# An antibody Fv against a BppU family phage baseplate upper protein

The starting design is an antibody Fv that sits with both chains against its target, a BppU family phage baseplate upper protein from Peptostreptococcaceae, possibly just one domain of it. All structures and binding outcomes here are computed predictions, not assay results.

Target: MFKNNLLRIFTIDVDMKTIGKNINTKALFNTKDYKTSILKFNLSMDNKPLDISNCKVIVRILKGNKDKVEIEGKILDAENGVVIVGLNKRALECIGENWVELLVQYNEQKLYSPRMYYTVSNNIYGKGDA

Starting design: VH: QVQLQESGPGLVKPSETLSLTCAVSGHSISSGYRWGWIRQPPGRGLEWIGSIRNPDSTHTNPSLKSRATISVDTSKNQFSLKLNSVTAADTAVYYCARVDSDLYYFDYWGQGTLVTVSS VL: DIQLTQSPSFLSASVGDRVTIICRASQGIDFLLAWYQQKPGKAPKLLIYAASHLQSGVPSRFSGSGSGTEFTLTISSLQPEDFATYYCQQHLYGRATFGQGTKVEIK

Here is the predicted structure of the unmutated complex.
Amino acid sequence: MFKNNLLRIFTIDVDMKTIGKNINTKALFNTKDYKTSILKFNLSMDNKPLDISNCKVIVRILKGNKDKVEIEGKILDAENGVVIVGLNKRALECIGENWVELLVQYNEQKLYSPRMYYTVSNNIYGKGDA
Amino acid sequence: QVQLQESGPGLVKPSETLSLTCAVSGHSISSGYRWGWIRQPPGRGLEWIGSIRNPDSTHTNPSLKSRATISVDTSKNQFSLKLNSVTAADTAVYYCARVDSDLYYFDYWGQGTLVTVSS
Amino acid sequence: DIQLTQSPSFLSASVGDRVTIICRASQGIDFLLAWYQQKPGKAPKLLIYAASHLQSGVPSRFSGSGSGTEFTLTISSLQPEDFATYYCQQHLYGRATFGQGTKVEIK
């Protein structure tokens, strides 16, 4: 019996200077996934890691049904712009493309990432699966 | 299989520099992982000293930032710790460890080496 | 800085007992917590990562739970080889901090 790595971690390299792109993160999750769904972002600017020391990072999600979810991203490595977020039940409940952008805040300054999306599907039993 | 081995003098005089090297085998030190130093005074808990990712990302415990330097020698597949101006409070077992590339926990540890700071 | 406080600091138990160790963080760290076991004279060994995920080769009697600021390590039926010191560790902001440790001894 091995239960050692049930984490599904998708790492996305995000160039904060790239504007006008809709980025497919290639992240695929299931509506029933629980405590296993992780997005990890490597933020850069001008081909260099973005220093987000003393910043707050908000992962902003617009679901397919237009509901909004905001999750505080956890900064793993501030000087190198590494942010991680665990997707909660609300972030995974809507099938289809779910849009994501990062908001980096430093005092009154705000910087938004390019728009990204992840995809959610049902399991093979559908909505009625317990 | 990844293995880590600490080496260095077991005895260092007060005010001098403690120098340790960690030899890494079974894995390239340039592989995107971080490499860390942790110490443990006899009978006490663990204290993280710092970590480094080649080429140039170093994190150091703020309490040791003025005295600790961590470096990498990629040609020897080794990383090193220098701790300046040591006192008896720096007597500890020193461990080197690999930091997981995803979630930054320490997944492989060396066996540790005792460094005693004494006159 | 994120402080981790473990309770209890000391625990006396018998083989077969269920043992629970608590780690509390001074601020929210989500699921970003690891647990280590250290036997006397040995290096620490990773048991649990991401709060609840068992490292390869760790017996299934070990489990972890919690998120945010409170985390638990549970040993469902203590074995002779489980008498050791246990540490929690967080790693936000490129900084690792450890709890002060919980020593589990034979009653």

The prefixes H: and L: mark the binder's heavy and light chains, and target residues have none. Numbering is sequential along each chain, without an antibody scheme.

CDR-L3 makes backbone hydrogen bonds to the target strand at Ile75 and Leu76, while CDR-L1 covers Ile38, Lys74, Leu76 and Ile84. CDR-H3 rests on Ile9 and Leu76 and hydrogen-bonds to Lys40. CDR-H1 and CDR-H2 reach Asp77 and Asn80, and L:Tyr49 and L:His53 meet the N-terminal loop. Each mutant is built on and compared with the current lead, the best design so far.

## The N-terminal loop

Should tryptophan be put in place of L:Tyr49, predicted recognition of the target deteriorates. This framework tyrosine lies against Asn4 and Leu7 and hydrogen-bonds to the Asn4 backbone. Tryptophan only grazes Asn4, and L:Leu32 loses Ile84. The larger ring probably cannot reproduce the tyrosine's fit, and the starting design stays.

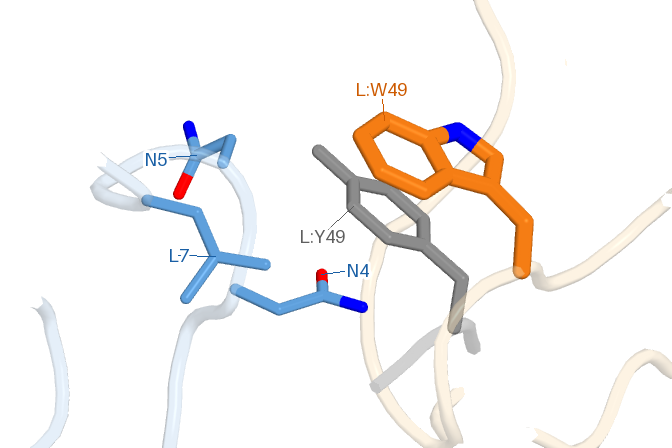
Tryptophan in place of L:Tyr49 near Asn4, Asn5 and Leu7, with the old side chain gray, the new one orange and target residues blue. Here and below, any dashes link polar atoms that lie close in one sampled model; the text follows the consensus of the predictions, so the two can differ.

Introducing asparagine in place of L:His53 and glutamate in place of L:Gln55 raises predicted affinity. Asparagine keeps the histidine's contact with Leu7 but gives up Leu6. Glutamine brushes Asn4, whereas glutamate has no lasting partner. The gain may lie elsewhere, since L:Tyr93 adds a backbone hydrogen bond with Leu76. Neither substitution can be credited alone, and both enter the current lead.

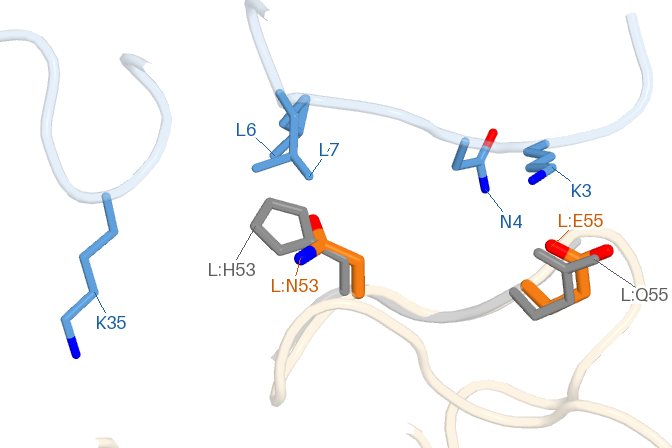
Asparagine at L:53 and glutamate at L:55, with Lys3, Asn4, Leu6 and Leu7.

## The Asp77–Asn80 loop and the Ile9–Lys40 patch

Given leucine in place of H:Arg53 and asparagine in place of both H:Ser57 and H:His59, the model expects improved binding. Leucine drops the arginine's faint contact with Asn80. H:Asn57 keeps the serine's hydrogen bond to Asn80 and also nestles against it and Pro49. H:Asn59 bonds to Asp77, though not to Glu79 as histidine does.

Nearby, the H:Thr58 backbone now bonds to Asn80, and H:Lys65 forms a salt bridge with Glu79. This polar network apparently outweighs the loss of the H:Arg34 salt bridge to Asp77 and of L:Leu32's contacts with Lys74 and Leu76. All three substitutions carry forward.

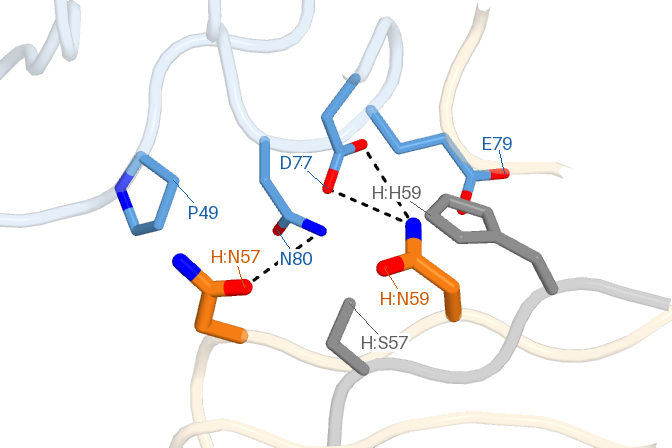
Asparagines at H:57 and H:59, with Pro49, Asp77, Glu79 and Asn80.

Should proline be put in place of H:Ser101 and glutamine in place of L:Leu92, predicted recognition weakens. Proline preserves the backbone bond to Lys40, and glutamine leans on Lys74, which leucine only skims. H:Asp102 gains a salt bridge with Lys40, and H:Tyr104 engages Asp77. These gains do not explain the decline, and the pair is dropped.

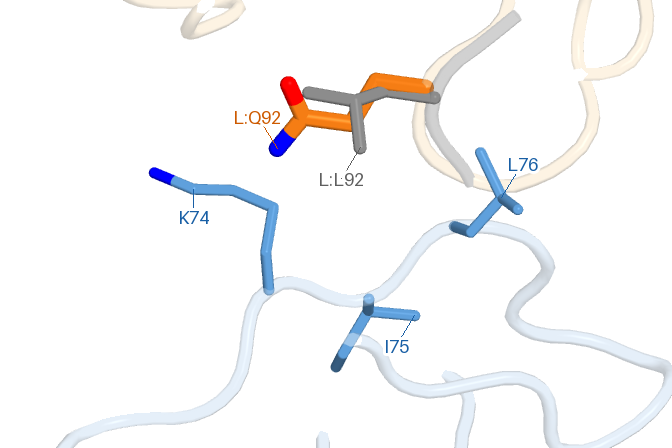
Glutamine at L:92, with Lys74, Ile75 and Leu76.

Introducing tyrosine in place of both H:Asp56 and H:Asp102, with lysine in place of H:Tyr104, sharply lowers predicted affinity. The mutant cannot be placed reliably, so its contacts are unknown. In the current lead, H:Asp56 is peripheral, H:Asp102 meets Ile9 and Lys40, and H:Tyr104 covers Leu76. A charged lysine may suit that hydrophobic spot poorly, but any of the substitutions could be responsible.

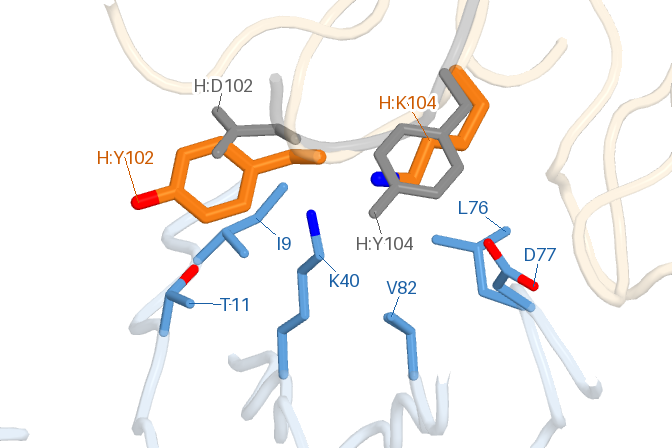
Tyrosine at H:102 and lysine at H:104, laid onto the earlier design's pose near Ile9, Lys40, Leu76 and Asp77.

Given isoleucine in place of H:Thr58 and glutamate in place of H:Asp100, the model expects diminished binding. Neither acid at H:100 holds the target. Isoleucine loses the threonine's backbone bond to Asn80, while H:Asn57 leaves Pro49 and L:Leu32 leaves Ile84. The H:Arg34 salt bridge returns, apparently without compensating for a loosened CDR-H2.

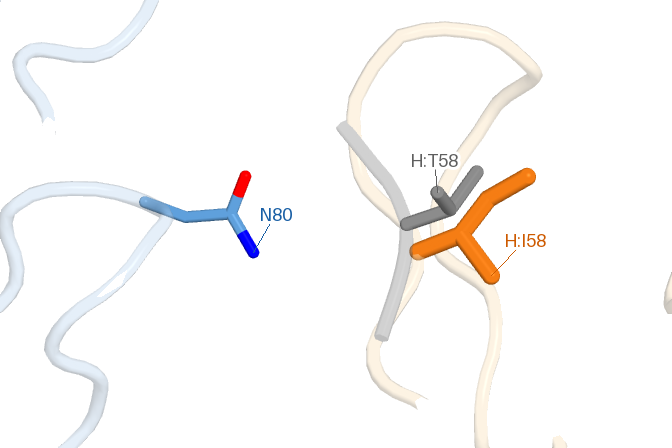
Isoleucine at H:58 beside Asn80.

## The Lys74–Leu76 strand and its surroundings

Should methionine be put in place of L:Leu32 and threonine in place of L:Tyr93, predicted recognition deteriorates greatly. Methionine abandons Ile84. Threonine loses the tyrosine's packing against Ile75 and its backbone bonds to the strand, and L:Phe31 loses Ile38. L:Asp30 gains a salt bridge to Lys74 and L:Leu92 settles on Leu76, but these seem poor replacements.

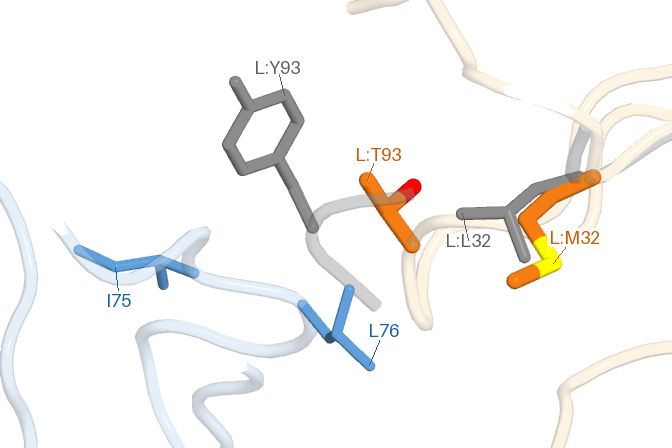
Methionine at L:32 and threonine at L:93 near Ile75 and Leu76, with the old binder laid onto the new pose.

Introducing tyrosine in place of both H:Asn59 and L:Arg95, with methionine in place of L:Leu92, greatly lowers predicted affinity and leaves no trustworthy pose. Of the original residues, only H:Asn59 has a firm contact, its hydrogen bond to Asp77. A bulky ring there might disrupt that bond, though this mutant cannot isolate the cause.

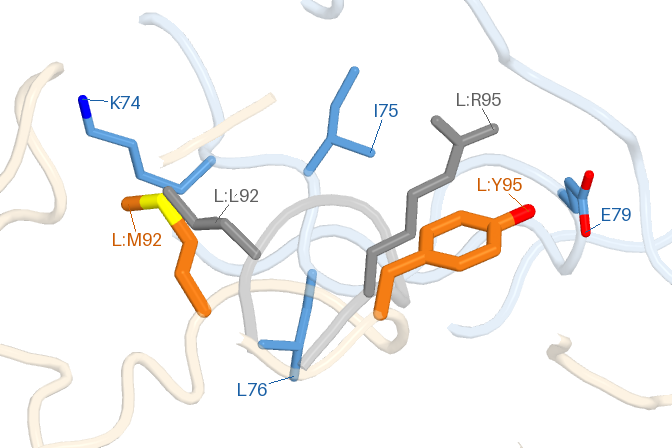
Methionine at L:92 and tyrosine at L:95, laid onto the earlier design's pose near Lys74, Ile75, Leu76 and Glu79.

Given glycine in place of H:Asp56, the model expects improved binding. Both residues merely graze Pro49 and Asn80, so the benefit looks indirect: H:Tyr104 now lies against Asp77 and hydrogen-bonds to it, and L:Phe31 reaches Ile84. Glycine may let CDR-H2 turn more easily, or help by removing negative charge near an acidic loop. This mutant becomes the current lead.

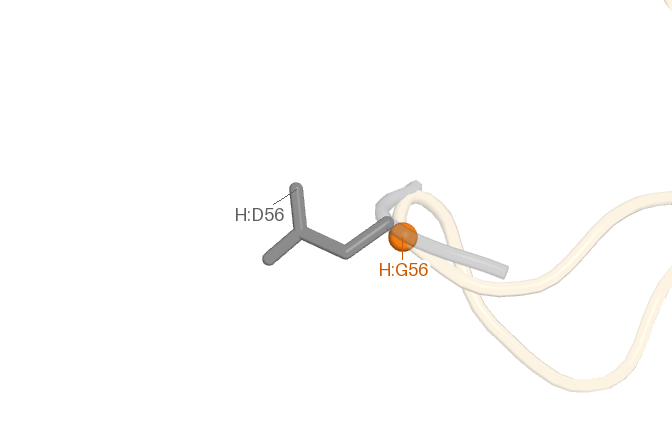
Glycine in place of H:Asp56, with no target residue close enough to be drawn.

Should valine be put in place of L:Gly94, predicted recognition falls steeply. Valine keeps the backbone bond with Leu76 and presses on Asp77, but the pose shifts. The light chain gains contacts at Asn4 and Leu76, while CDR-H3 loses the bonds from H:Ser101 to Lys40 and H:Tyr104 to Asp77, plus H:Asp102's contact with Ile9. There seems to be no room for a branched side chain here without displacing the heavy chain.

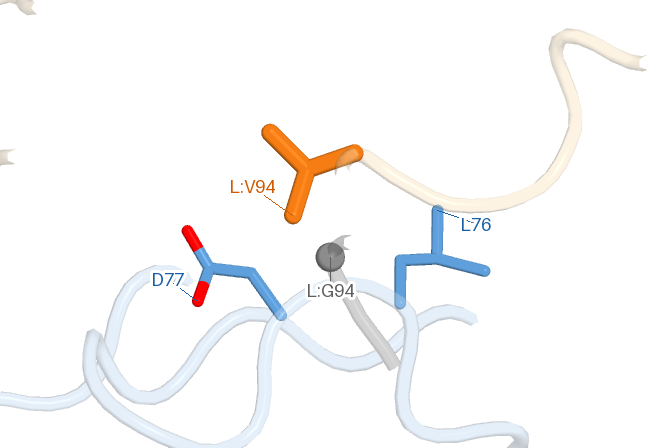
Valine at L:94, with Leu76 and Asp77.

Introducing glutamate in place of H:Asp100, glutamine in place of L:Glu55 and aspartate in place of L:Leu92 markedly lowers predicted affinity. H:100 remains unengaged, and L:55 loses a glancing contact with Lys3. L:Asp92 forms a salt bridge with Lys74, which L:Leu32 also reaches, but L:Asp30 releases that lysine and H:Tyr104 releases Asp77. An exposed salt bridge competes with water and may be worth less than what is lost.

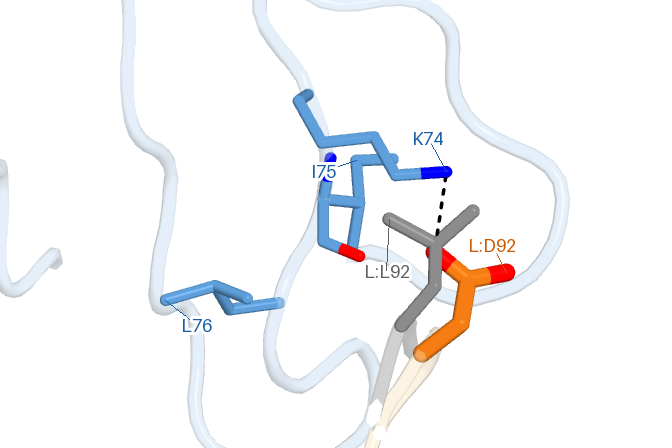
Aspartate at L:92, with Lys74, Ile75 and Leu76.

## Asp77 and the N-terminal side of the site

Given lysine in place of H:Asn59, phenylalanine in place of H:Asp102 and isoleucine in place of L:Tyr49, the model expects much diminished binding and finds no dependable pose. The substitutions strike separate anchors: Asp77, the Ile9–Lys40 patch, and Lys3 and Asn5, which L:Tyr49 now meets, hydrogen-bonding to the latter. Their individual costs cannot be separated.

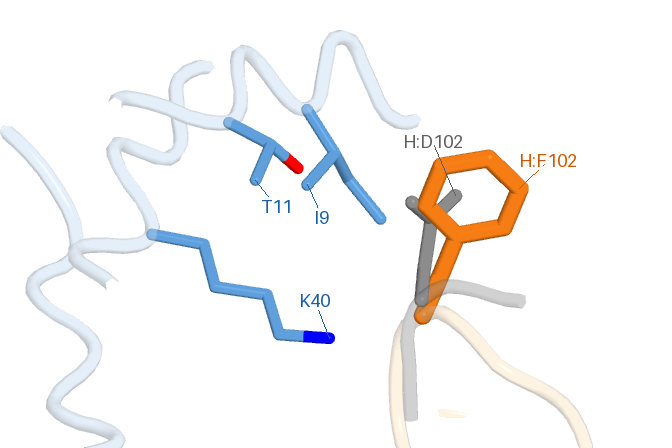
Phenylalanine at H:102, with Ile9, Thr11 and Lys40.

Should aspartate be put in place of H:Asn59, phenylalanine in place of L:Asn53 and leucine in place of L:Glu55, predicted recognition deteriorates severely, with the pose unresolved. Aspartate cannot donate the asparagine's hydrogen bond and may repel Asp77. The light-chain substitutions put hydrophobic groups beside a largely polar loop that the originals touch only lightly. Either effect could contribute.

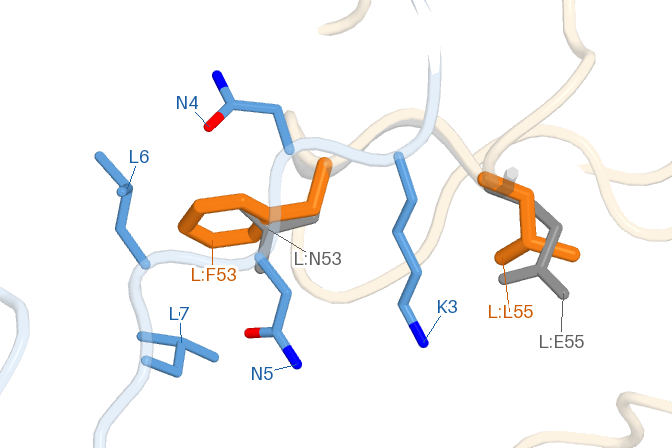
Phenylalanine at L:53 and leucine at L:55, laid onto the earlier design's pose near Lys3, Asn4, Asn5 and Leu7.

Introducing arginine in place of L:Tyr49 and glutamine in place of L:Tyr93 lowers predicted affinity. Glutamine preserves the packing against Ile75 and the backbone bonds, which in the current lead extend to Ala78. Arginine loses Lys3 and Asn5, making it the likelier cause. L:His91 gains Leu76, but H:Tyr104 loses it, and CDR-L1 contacts with Lys74 and Ile84 also slip.

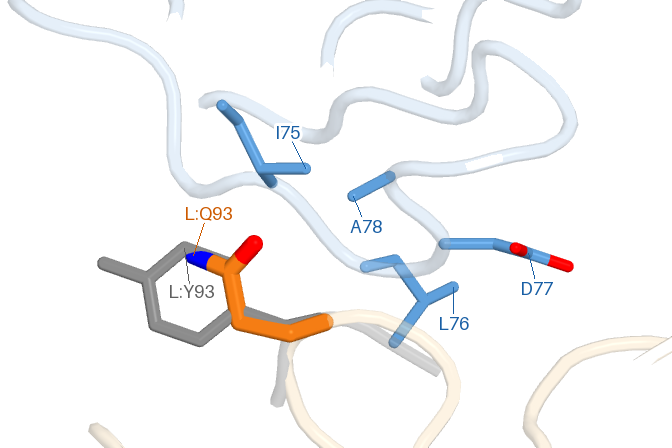
Glutamine at L:93, with Ile75, Leu76, Asp77 and Ala78.

## Asn80 and the strand edge

Given serine in place of H:Asn57, a return to the starting residue, the model expects greatly diminished binding. Serine still hydrogen-bonds to Asn80 but no longer fits snugly against it and Pro49. H:Thr58 loses Asn80 and H:Tyr104 loses Asp77, although the H:Arg34 salt bridge reappears. This lone substitution suggests that asparagine's extra bulk helps organize the surrounding network.

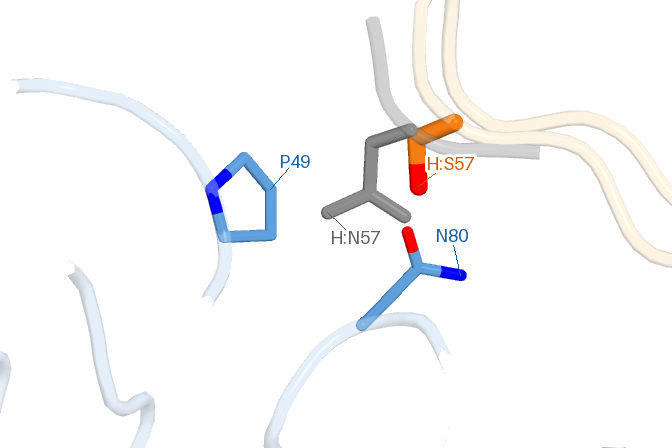
Serine at H:57, with Pro49 and Asn80.

Should tyrosine be put in place of L:Leu92, predicted recognition declines. The ring rests against Lys74 and Ile75, which leucine only brushes, so the contacts offer no explanation. More contact need not mean a better design.

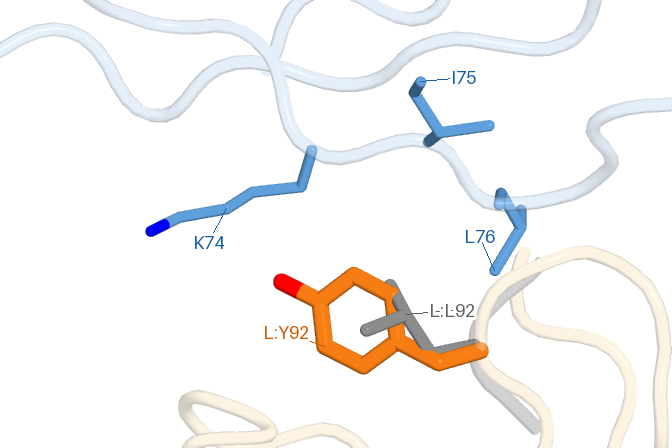
Tyrosine at L:92, with Lys74, Ile75 and Leu76.

Introducing arginine in place of L:Asn53 and phenylalanine in place of both L:Leu92 and L:Tyr93 sharply lowers predicted affinity. Arginine lies more firmly against Leu7, while L:Phe92, like leucine, only skims the strand. L:Phe93 keeps the contacts with Ile75 and Leu76 but loses the backbone bond to Ala78. L:Tyr49 stops resting on Asn5, and the H:Arg34 salt bridge returns. These modest changes hardly explain so large a decline.

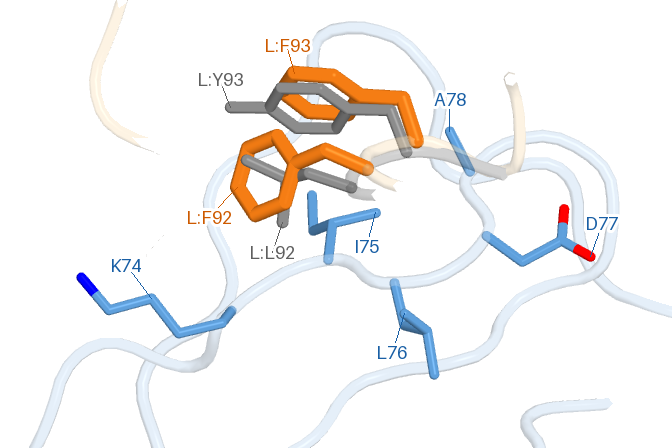
Phenylalanines at L:92 and L:93, with Lys74, Ile75, Leu76, Asp77 and Ala78.

## The whole interface

The best design is the lead established by glycine in place of H:Asp56. It also carries H:Leu53, H:Asn57, H:Asn59, L:Asn53 and L:Glu55. Its interface is confidently modelled, and it is predicted to bind far better than the start.

Final design: VH: QVQLQESGPGLVKPSETLSLTCAVSGHSISSGYRWGWIRQPPGRGLEWIGSILNPGNTNTNPSLKSRATISVDTSKNQFSLKLNSVTAADTAVYYCARVDSDLYYFDYWGQGTLVTVSS VL: DIQLTQSPSFLSASVGDRVTIICRASQGIDFLLAWYQQKPGKAPKLLIYAASNLESGVPSRFSGSGSGTEFTLTISSLQPEDFATYYCQQHLYGRATFGQGTKVEIK

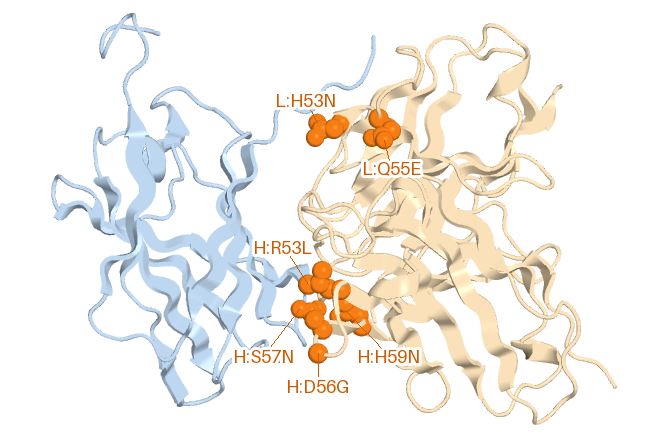
The final complex, with the target pale blue, the binder pale orange and side chains that differ from the start as orange spheres.

At the Asp77–Asn80 loop, the predictions favor compact, neutral hydrogen-bonding side chains: asparagine at H:57 and, on less direct evidence, H:59. They favor glycine at H:56, with H:Thr58 supporting Asn80, H:Lys65 pairing with Glu79 and H:Tyr104 spanning Leu76 and Asp77.

Along the strand, they favor backbone pairing through L:Tyr93 and L:Gly94, with glycine leaving room for the fit. Hydrophobic L:Phe31 and L:Leu32 cover Leu7, Ile38, Leu76 and Ile84, and H:Ser101 to H:Leu103 hold Ile9 and Lys40. At the N-terminal loop, they favor the ring and hydroxyl of L:Tyr49.

The predictions argue against valine at L:94, serine at H:57, tryptophan at L:49 and tyrosine at L:92, each tested alone. Bulky or charged residues at H:59 and aromatics at H:102 are suspect, though seen only in combinations. Extra salt bridges to Lys40, Lys74 or Asp77 never accompany an improvement, so the predictions favor preserving backbone pairing and close fit over adding charge pairs.